# An antibody Fv against an antitoxin SocA-like Panacea domain-containing protein

Let's begin with the surface our binder covers. The target is an antitoxin SocA-like Panacea domain-containing protein, and the site is a patch of helices and loops where aromatic rings mix with polar and charged side chains. Everything said here about structures and binding comes from computed predictions rather than measurements.

Here is the target: MFDAVQLAWFILRRCANSGTPISNLQLQKMLYFLQRANLQRENEALFFQNIRAWQFGPVVREVYYTFSVFSSLKIIPEDSDPNPVDIILEPFLLEEIDRRSTQRPWDLVDETHQKGGAWDIIFRDGLGNDKIIPLELIRNDG

And here is the starting Fv: VH: QVQLVQSGAEVKKPGASVKVSCKAFGYTFGYFAIHWVRQAPGQGLEWVGWINLKSGVTNYAQKFQGRVTMTRDTSISTAYMELSRLRSDDTAVYYCARIGIFILGFAIWGQGTMVTVSS VL: DIQMTQSPSSVSASVGDRVTIACRASESVDRDLNWYQQRPGKAPQLLIYAASALQSGVPSRFSGSGSGTDFTLTINSLQPEDFATYYCQQSYFDKATFGGGTKLEIK

Computed backbone of the complex, before any changes:
């Protein structure tokens, strides 16, 4: 089980090196989809931080505030930024990253907003703002 | 309360430089970039650039490249914009601004600093 | 460079009227389009973000719509405090760009 902030740096470097850098908004959706994929395939959480329901979909707060300084911009890590060389992901997770990195940011958001999905159940038109999305709901999403 | 407080009005002669400050209150200074936006009298809003307050990395509008320098002092939670080789058409109100939490628009504005360039 | 075109540049209207302001981007900005209100002598205030999301404290008579290149701000049942200048602004590209503004004047 990884630290989501370290995993975020791994994802950002992979996306930038592949020529498809992503924004903080895309990164949050990416983390959600990777957590869901790992819960569904391996029955294990990929990272230990909670995912919360915000207006524009699931968010890992610790990752949000690490990258909020970039506003809406695509994030390209510098050589001086963390490079988590110890993170080794299964091929299905790497494939998920690469596929999701080419999707439009708002299409990623819209997918997380599907009626009756894990986010929708918790957010409830704002009544559940910033509430934790339980892993059981994430596993059963989609 | 989250707020941005700017330095006072400046009067400068053509060819001089001006340095405007923007002090942040009510949040962790390095969490958000500071953007600078100006408005000449009777004119629209014009984006000048932004600074990453954690790293110091900057991005400037092409029009200002080579004349603007954005810096910060993290010990006093303050961002700066310096504009050099001033001309009369640099007369404007200069604002600092910040995005909201997952609000990709500028939800937080300083009060503005009037800079007047006249001979 | 991306250009943001607002129309009309000014509009005269009466209290109670419905007003529509258009903003067109020269390239797609997806939903990353914001609207601001500016009263004379004041800093701009955010009204709408992400094309259609209302900023906290903004009256429900304001609404935004659009995606891609064409966006609209609508004000239903104008109030005296709504007479101001309105700006669109894209936040999709690495250099923010404002529209030229639309001045809403009392008739």
């Amino acid at each position: 089980m990884f630290d989501a902030v370290q995993l975020a740096w791994f994802i950002l470097r992979r996306c930038a090196n592949s020529g498809t850098p992503i924004s903080n908004l895309q990164l949050q959706k990416m983390l959600y989809f990777l957590q869901r994929a790992n819960l569904q395939r391996e029955n294990e959480a990929l990272f230990f931080q909670n995912i919360r329901a915000w207006q524009f979909g699931p968010v890992v707060r610790e990752v949000y505030y690490t990258f909020s300084v970039f506003s809406s911009l695509k994030i390209i890590p510098e050589d001086s930024d963390p490079n988590p060389v110890d993170i080794i992901l299964e091929p299905f997770l790497l494939e998920e990253i690469d596929r999701r990195s080419t999707q439009r940011p708002w299409d990623l958001v819209d997918e997380t907003h599907q009626k009756g999905g894990a986010w929708d159940i918790i957010f409830r038109d704002g009544l559940g703002n910033d509430k934790i999305i339980p892993l059981e709901l994430i596993r059963n999403d989609g | 309360q989250v707020q941005l407080v700017q330095s006072g009005a400046e009067v400068k002669k053509p060819g001089a430089s001006v340095k405007v400050s923007c002090k942040a209150f009510g949040y962790t200074f390095g969490y958000f970039a500071i953007h600078w936006v100006r408005q000449a009298p009777g004119q629209g809003l014009e984006w000048v650039g932004w600074i990453n307050l954690k790293s110091g990395v900057t991005n400037y509008a092409q029009k200002f490249q080579g004349r603007v320098t954005m810096t910060r002092d993290t010990s006093i939670s303050t961002a700066y914009m310096e504009l050099s080789r001033l001309r009369s058409d640099d007369t404007a109100v200069y604002y600092c601004a910040r995005i909201g939490i997952f609000i990709l628009g500028f939800a937080i504005w300083g009060q503005g600093t009037m800079v007047t360039v006249s001979s | 460079d991306i250009q943001m075109t607002q129309s009309p540049s000014s509009v005269s209207a009466s209290v109670g009227d419905r007003v529509t302001i258009a903003c067109r981007a020269s390239e797609s900005v997806d939903r990353d389009l914001n609207w601001y209100q500016q009263r004379p002598g004041k800093a701009p205030q955010l009204l709408i973000y992400a094309a259609s999301a209302l900023q906290s404290g903004v009256p429900s008579r304001f609404s935004g719509s659009g995606s891609g290149t064409d966006f609209t701000l609508t004000i239903n049942s104008l109030q005296p405090e709504d007479f101001a200048t309105y700006y669109c602004q894209q936040s999709y590209f690495d250099k923010a760009t404002f529209g030229g503004g639309t001045k809403l004047e009392i008739k």

HC and LC mark the binder's heavy and light chains, each numbered sequentially. At the start, HC covers target W54, Y64 and much of the stretch through L73, while LC meets target Q55, F56, S72, W106 and D110. Each trial alters the best design so far, the template, and is compared with it.

Trial 1. The predicted consequence of HC F32G + HC G100S is greatly weakened binding. In the template, HC F32 rests against target S68, and HC G100 grazes target Y64. The variant cannot be placed reliably on the target. Losing the ring could matter, as could losing glycine's flexibility, but we cannot separate the two.

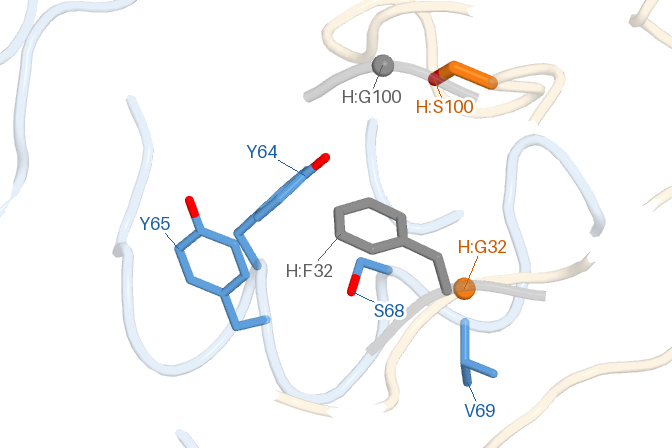
HC F32G + HC G100S is overlaid on the template's pose near target Y64, Y65, S68 and V69, with old side chains gray, new ones orange and target residues blue. Here and below, any dashes link polar atoms that lie close in one sampled model; the text counts only contacts that most of the models share.

Trial 2. In the HC G100Y variant, the modelled interaction is much weaker. This time the glycine beside target Y64 changes alone, and again no dependable arrangement emerges. We might infer that this point in CDR-H3 has little room for a side chain, or needs a backbone shape that favors glycine.

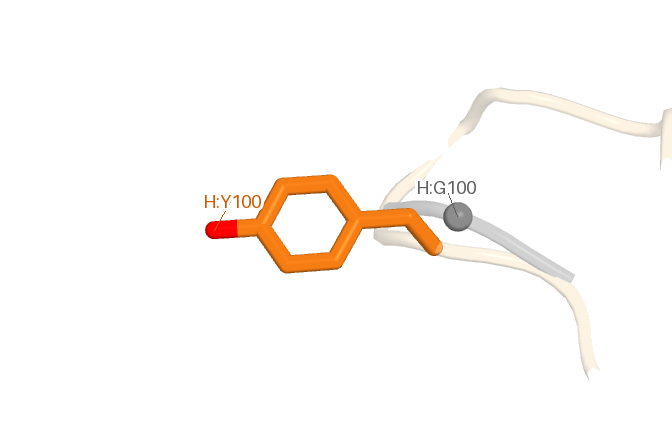
HC G100Y is overlaid on the template's pose, with no target residue near enough to draw.

Trial 3. Relative to the template, LC A50I is predicted to strongly disfavor complex formation. The alanine's methyl group nestles against target F56 and W106. With isoleucine, the binder's position becomes uncertain, perhaps because a larger, branched side chain crowds those rings.

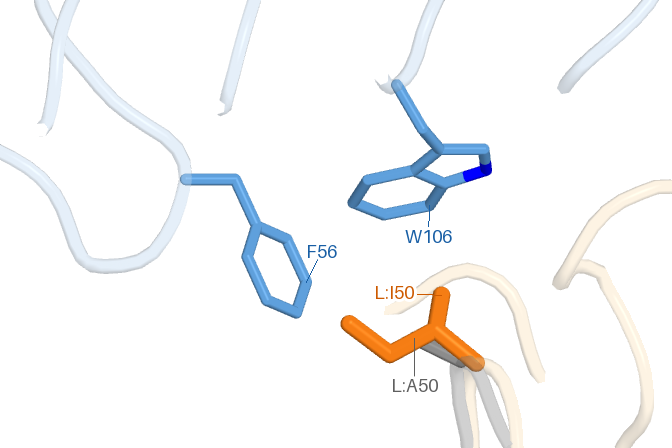
LC A50I is superimposed on the template's pose beside target F56 and W106.

Trial 4. The HC F102M form is expected to grip the target far more tightly. Phenylalanine touches target L25, Q28, W54, V59 and Y64. Methionine keeps W54 and Y64, gives up the others and adds F56, while the backbone hydrogen bond to Y64 stays. Nearby, HC L104 gains contact with target S71. A flexible chain plausibly settles among these aromatics better than a rigid ring. This variant becomes the template.

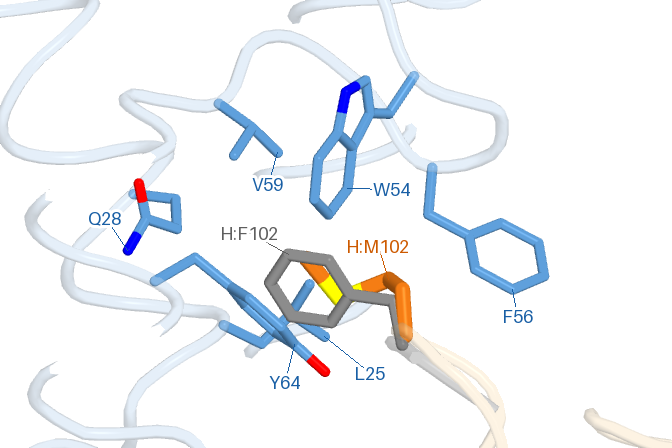
HC F102M appears among target L25, Q28, W54, F56, V59 and Y64.

Trial 5. The HC F32V + HC N52F variant probably binds far worse, going by the prediction. The original residues lie against target S68 and V69, respectively, and their replacements yield no trustworthy complex. One side chain shrinks while the other grows and loses its polarity, and either could spoil the fit along this helix.

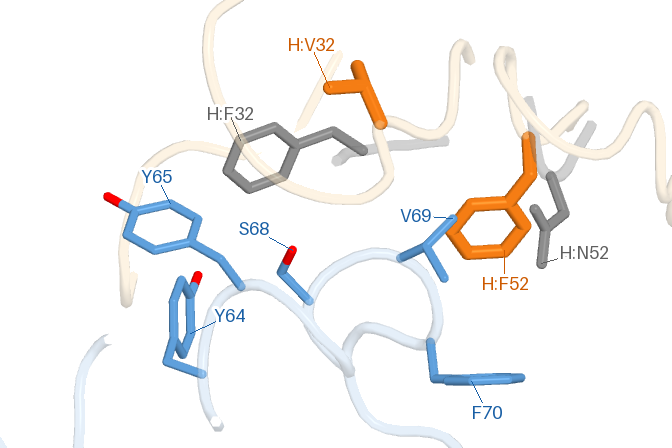
HC F32V + HC N52F is laid over the template's pose near target Y64, Y65, S68, V69 and F70.

Trial 6. The computed consequence of HC I101Y is much weaker binding. Isoleucine sits against target W54 and Y64, whereas tyrosine leaves the placement unresolved. A long ring with a polar tip may be too much for that space.

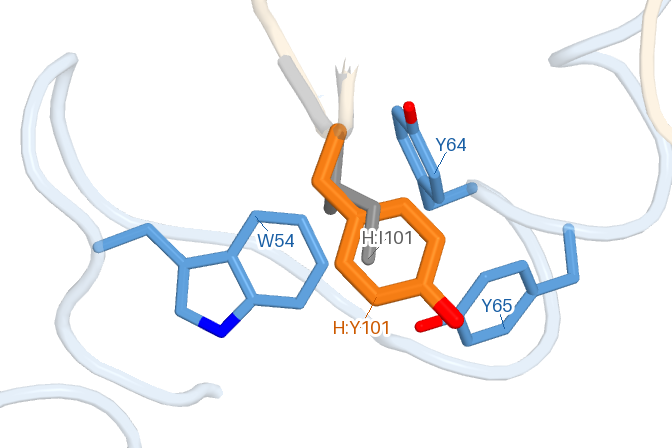
HC I101Y is shown with target W54, Y64 and Y65.

Trial 7. In the LC A50V variant, the predicted interaction is weakened. Valine touches target F56 and W106 just as alanine does, so the contacts alone don't explain it. But recall isoleucine: the penalty grows with side-chain size, which suggests a tight space.

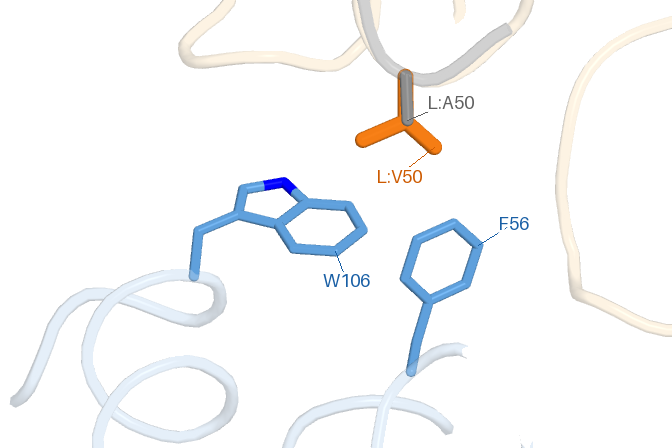
LC A50V is shown beside target F56 and W106.

Trial 8. Relative to the template, HC Y31M + HC M102F seems to disfavor the modelled complex. HC M31 preserves tyrosine's contact with target Y65 and the backbone hydrogen bonds to S68 and V69. The restored HC F102 trades target F56 for N24, L25, Q28 and V59, so touching more residues is no guarantee of improvement. Trial 4 makes this reversal the likely cause, although HC Y31M is never tested alone.

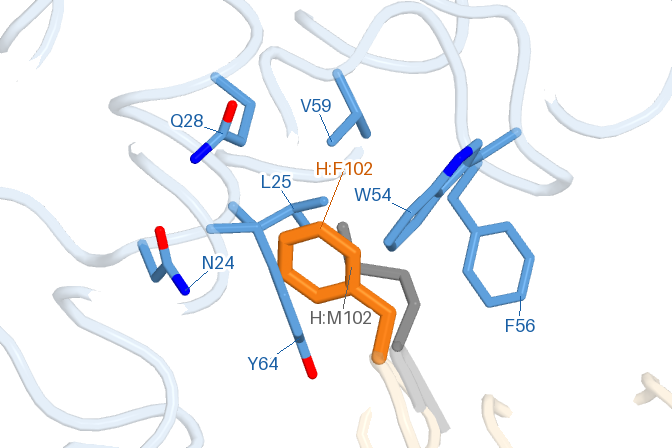
HC M102F appears with target N24, L25, Q28, W54, F56, V59 and Y64.

Trial 9. The LC R31K form is predicted to grip far less tightly. Both side chains lean on target W106, but only arginine makes a salt bridge with target D110. Positive charge alone is apparently insufficient, and arginine's reach and broad, flat end may let it serve both partners.

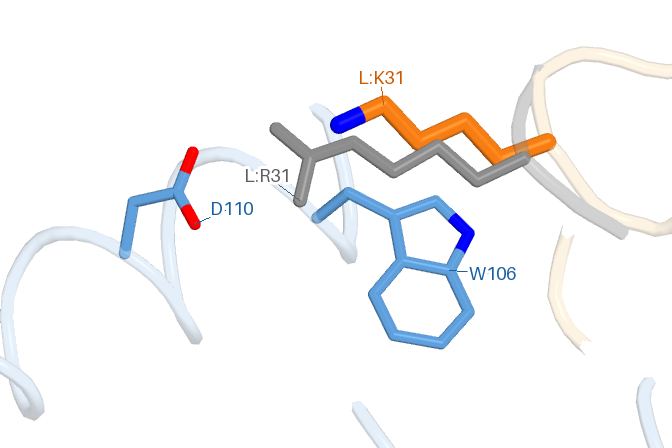
LC R31K is shown with target W106 and D110.

Trial 10. The LC D32S variant probably binds worse, as modelled. Serine retains aspartate's hydrogen bond to target W106, while elsewhere HC L104 loses target S71. A shorter, neutral side chain may make a poorer bond or shift the binder a little.

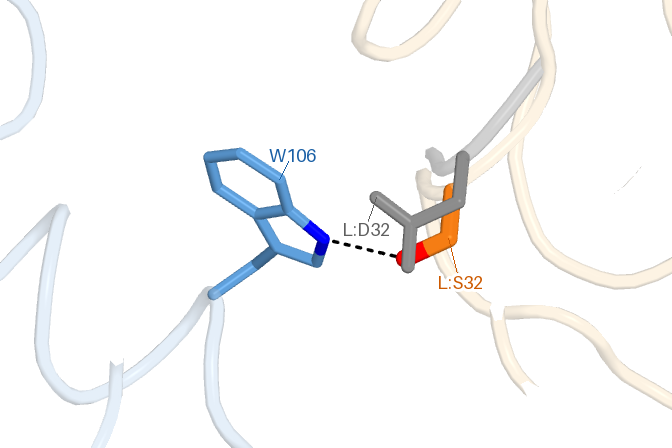
LC D32S appears next to target W106.

Trial 11. The expected consequence of HC Y31T is roughly preserved binding. Threonine loses contact with target Y65 but keeps the backbone hydrogen bonds to S68 and V69. Its neighbor HC F32 picks up Y65, which may compensate. The template keeps its tyrosine.

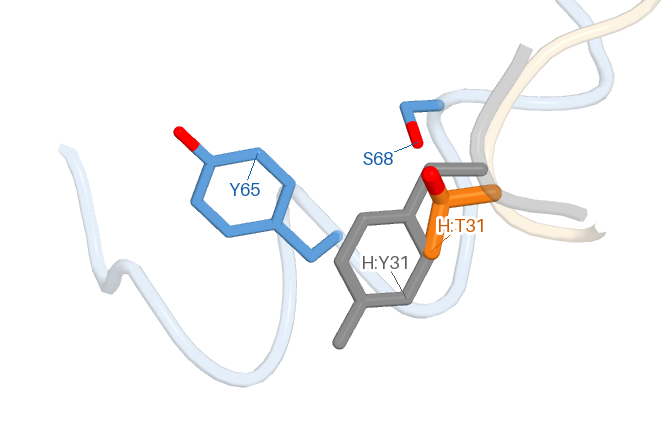
HC Y31T is shown near target Y65 and S68.

Trial 12. In the LC D30G variant, the computed interaction is severely weakened. The template's aspartate forms a salt bridge with target R104 and rests on target W106. With glycine, we get no reliable placement. Lost charge, lost packing and a looser loop could all contribute.

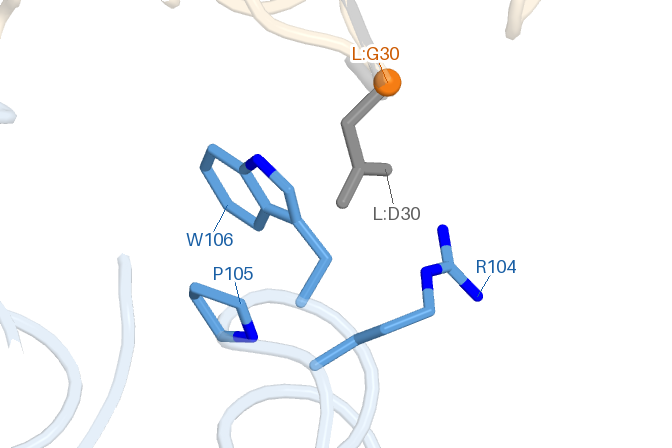
LC D30G is overlaid on the template's pose near target R104, P105 and W106.

Trial 13. Relative to the template, HC L53T is predicted to favor complex formation. Leucine and threonine both merely brush target V69, so the contacts offer no explanation. Possibly a smaller, more polar residue suits this edge of the interface. We carry the change forward.

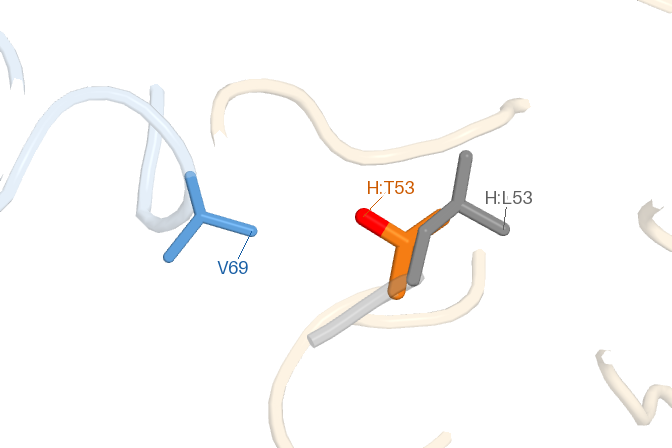
HC L53T appears beside target V69.

Trial 14. The HC G30T form is expected to grip about as tightly as the template. Either residue only skims target V69. HC K54 loses a hydrogen bond to the backbone of target T66, with no evident net cost. We keep the glycine.

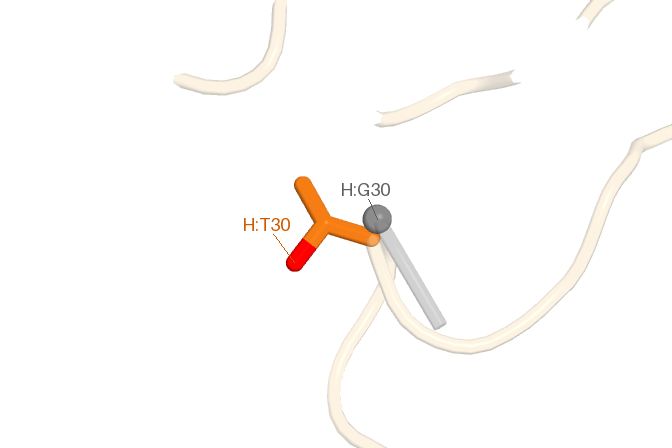
HC G30T is shown with no target residue close enough to draw.

Trial 15. The LC F93G + LC A96Y variant probably binds better, according to the prediction. LC position 93 has only glancing contact with target S72, before and after. LC A96 has no consistent partner, but tyrosine there reaches S72 with a hydrogen bond. That bond is a tempting explanation, though removing the phenylalanine could also help. Both changes enter the template.

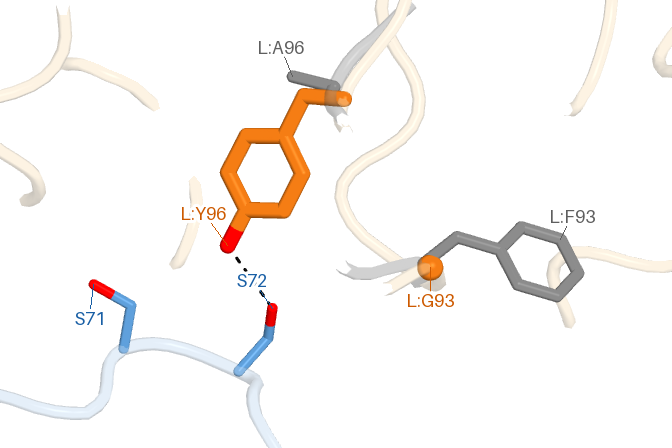
LC F93G + LC A96Y is shown with target S71 and S72.

Trial 16. The predicted consequence of HC T28I is essentially unchanged binding. Neither residue makes lasting contact with the target, which fits the indifference. The template stays as it is.

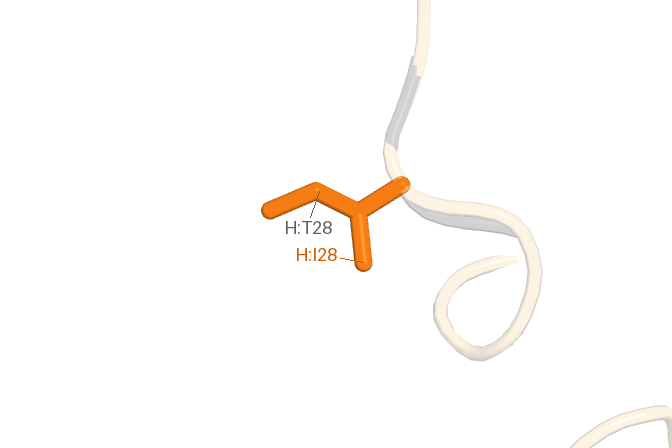
HC T28I appears with no target residue within drawing range.

So the best design overall comes from trial 15 and carries HC L53T + HC F102M + LC F93G + LC A96Y. It is predicted to bind far better than the start, and its interface is modelled with confidence.

Here is its sequence: VH: QVQLVQSGAEVKKPGASVKVSCKAFGYTFGYFAIHWVRQAPGQGLEWVGWINTKSGVTNYAQKFQGRVTMTRDTSISTAYMELSRLRSDDTAVYYCARIGIMILGFAIWGQGTMVTVSS VL: DIQMTQSPSSVSASVGDRVTIACRASESVDRDLNWYQQRPGKAPQLLIYAASALQSGVPSRFSGSGSGTDFTLTINSLQPEDFATYYCQQSYGDKYTFGGGTKLEIK

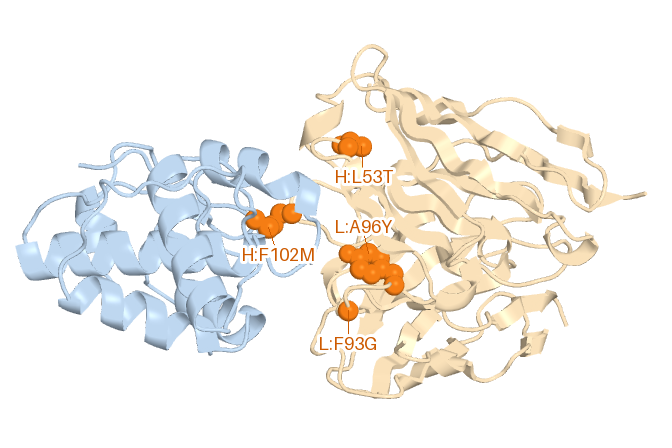
The whole final complex shows the target in pale blue, the binder in pale orange and the side chains that differ from the start as orange spheres.

What, then, does this target want? Against target W54, F56 and Y64, the predictions favor nonaromatic, hydrophobic side chains, with isoleucine at HC 101 and flexible methionine at HC 102, preceded by glycine at HC 100. Around target W106, they favor a small LC A50 and a specific polar trio: LC D30 pairing with target R104, LC R31 with target D110, and LC D32 hydrogen bonding to W106 itself.

Along target S68 and V69, the favored design keeps the backbone bonds of HC 31, together with HC F32 and HC N52, though those two are tested only in paired changes. It adds threonine at HC 53 and, near target S72, the combination of LC G93 and LC Y96. HC 28, 30 and 31 appear to allow some variation. What the predictions advise against is extra bulk at LC 50, aromatic rings at HC 100 to 102, and changes to the charged LC trio, even lysine for arginine.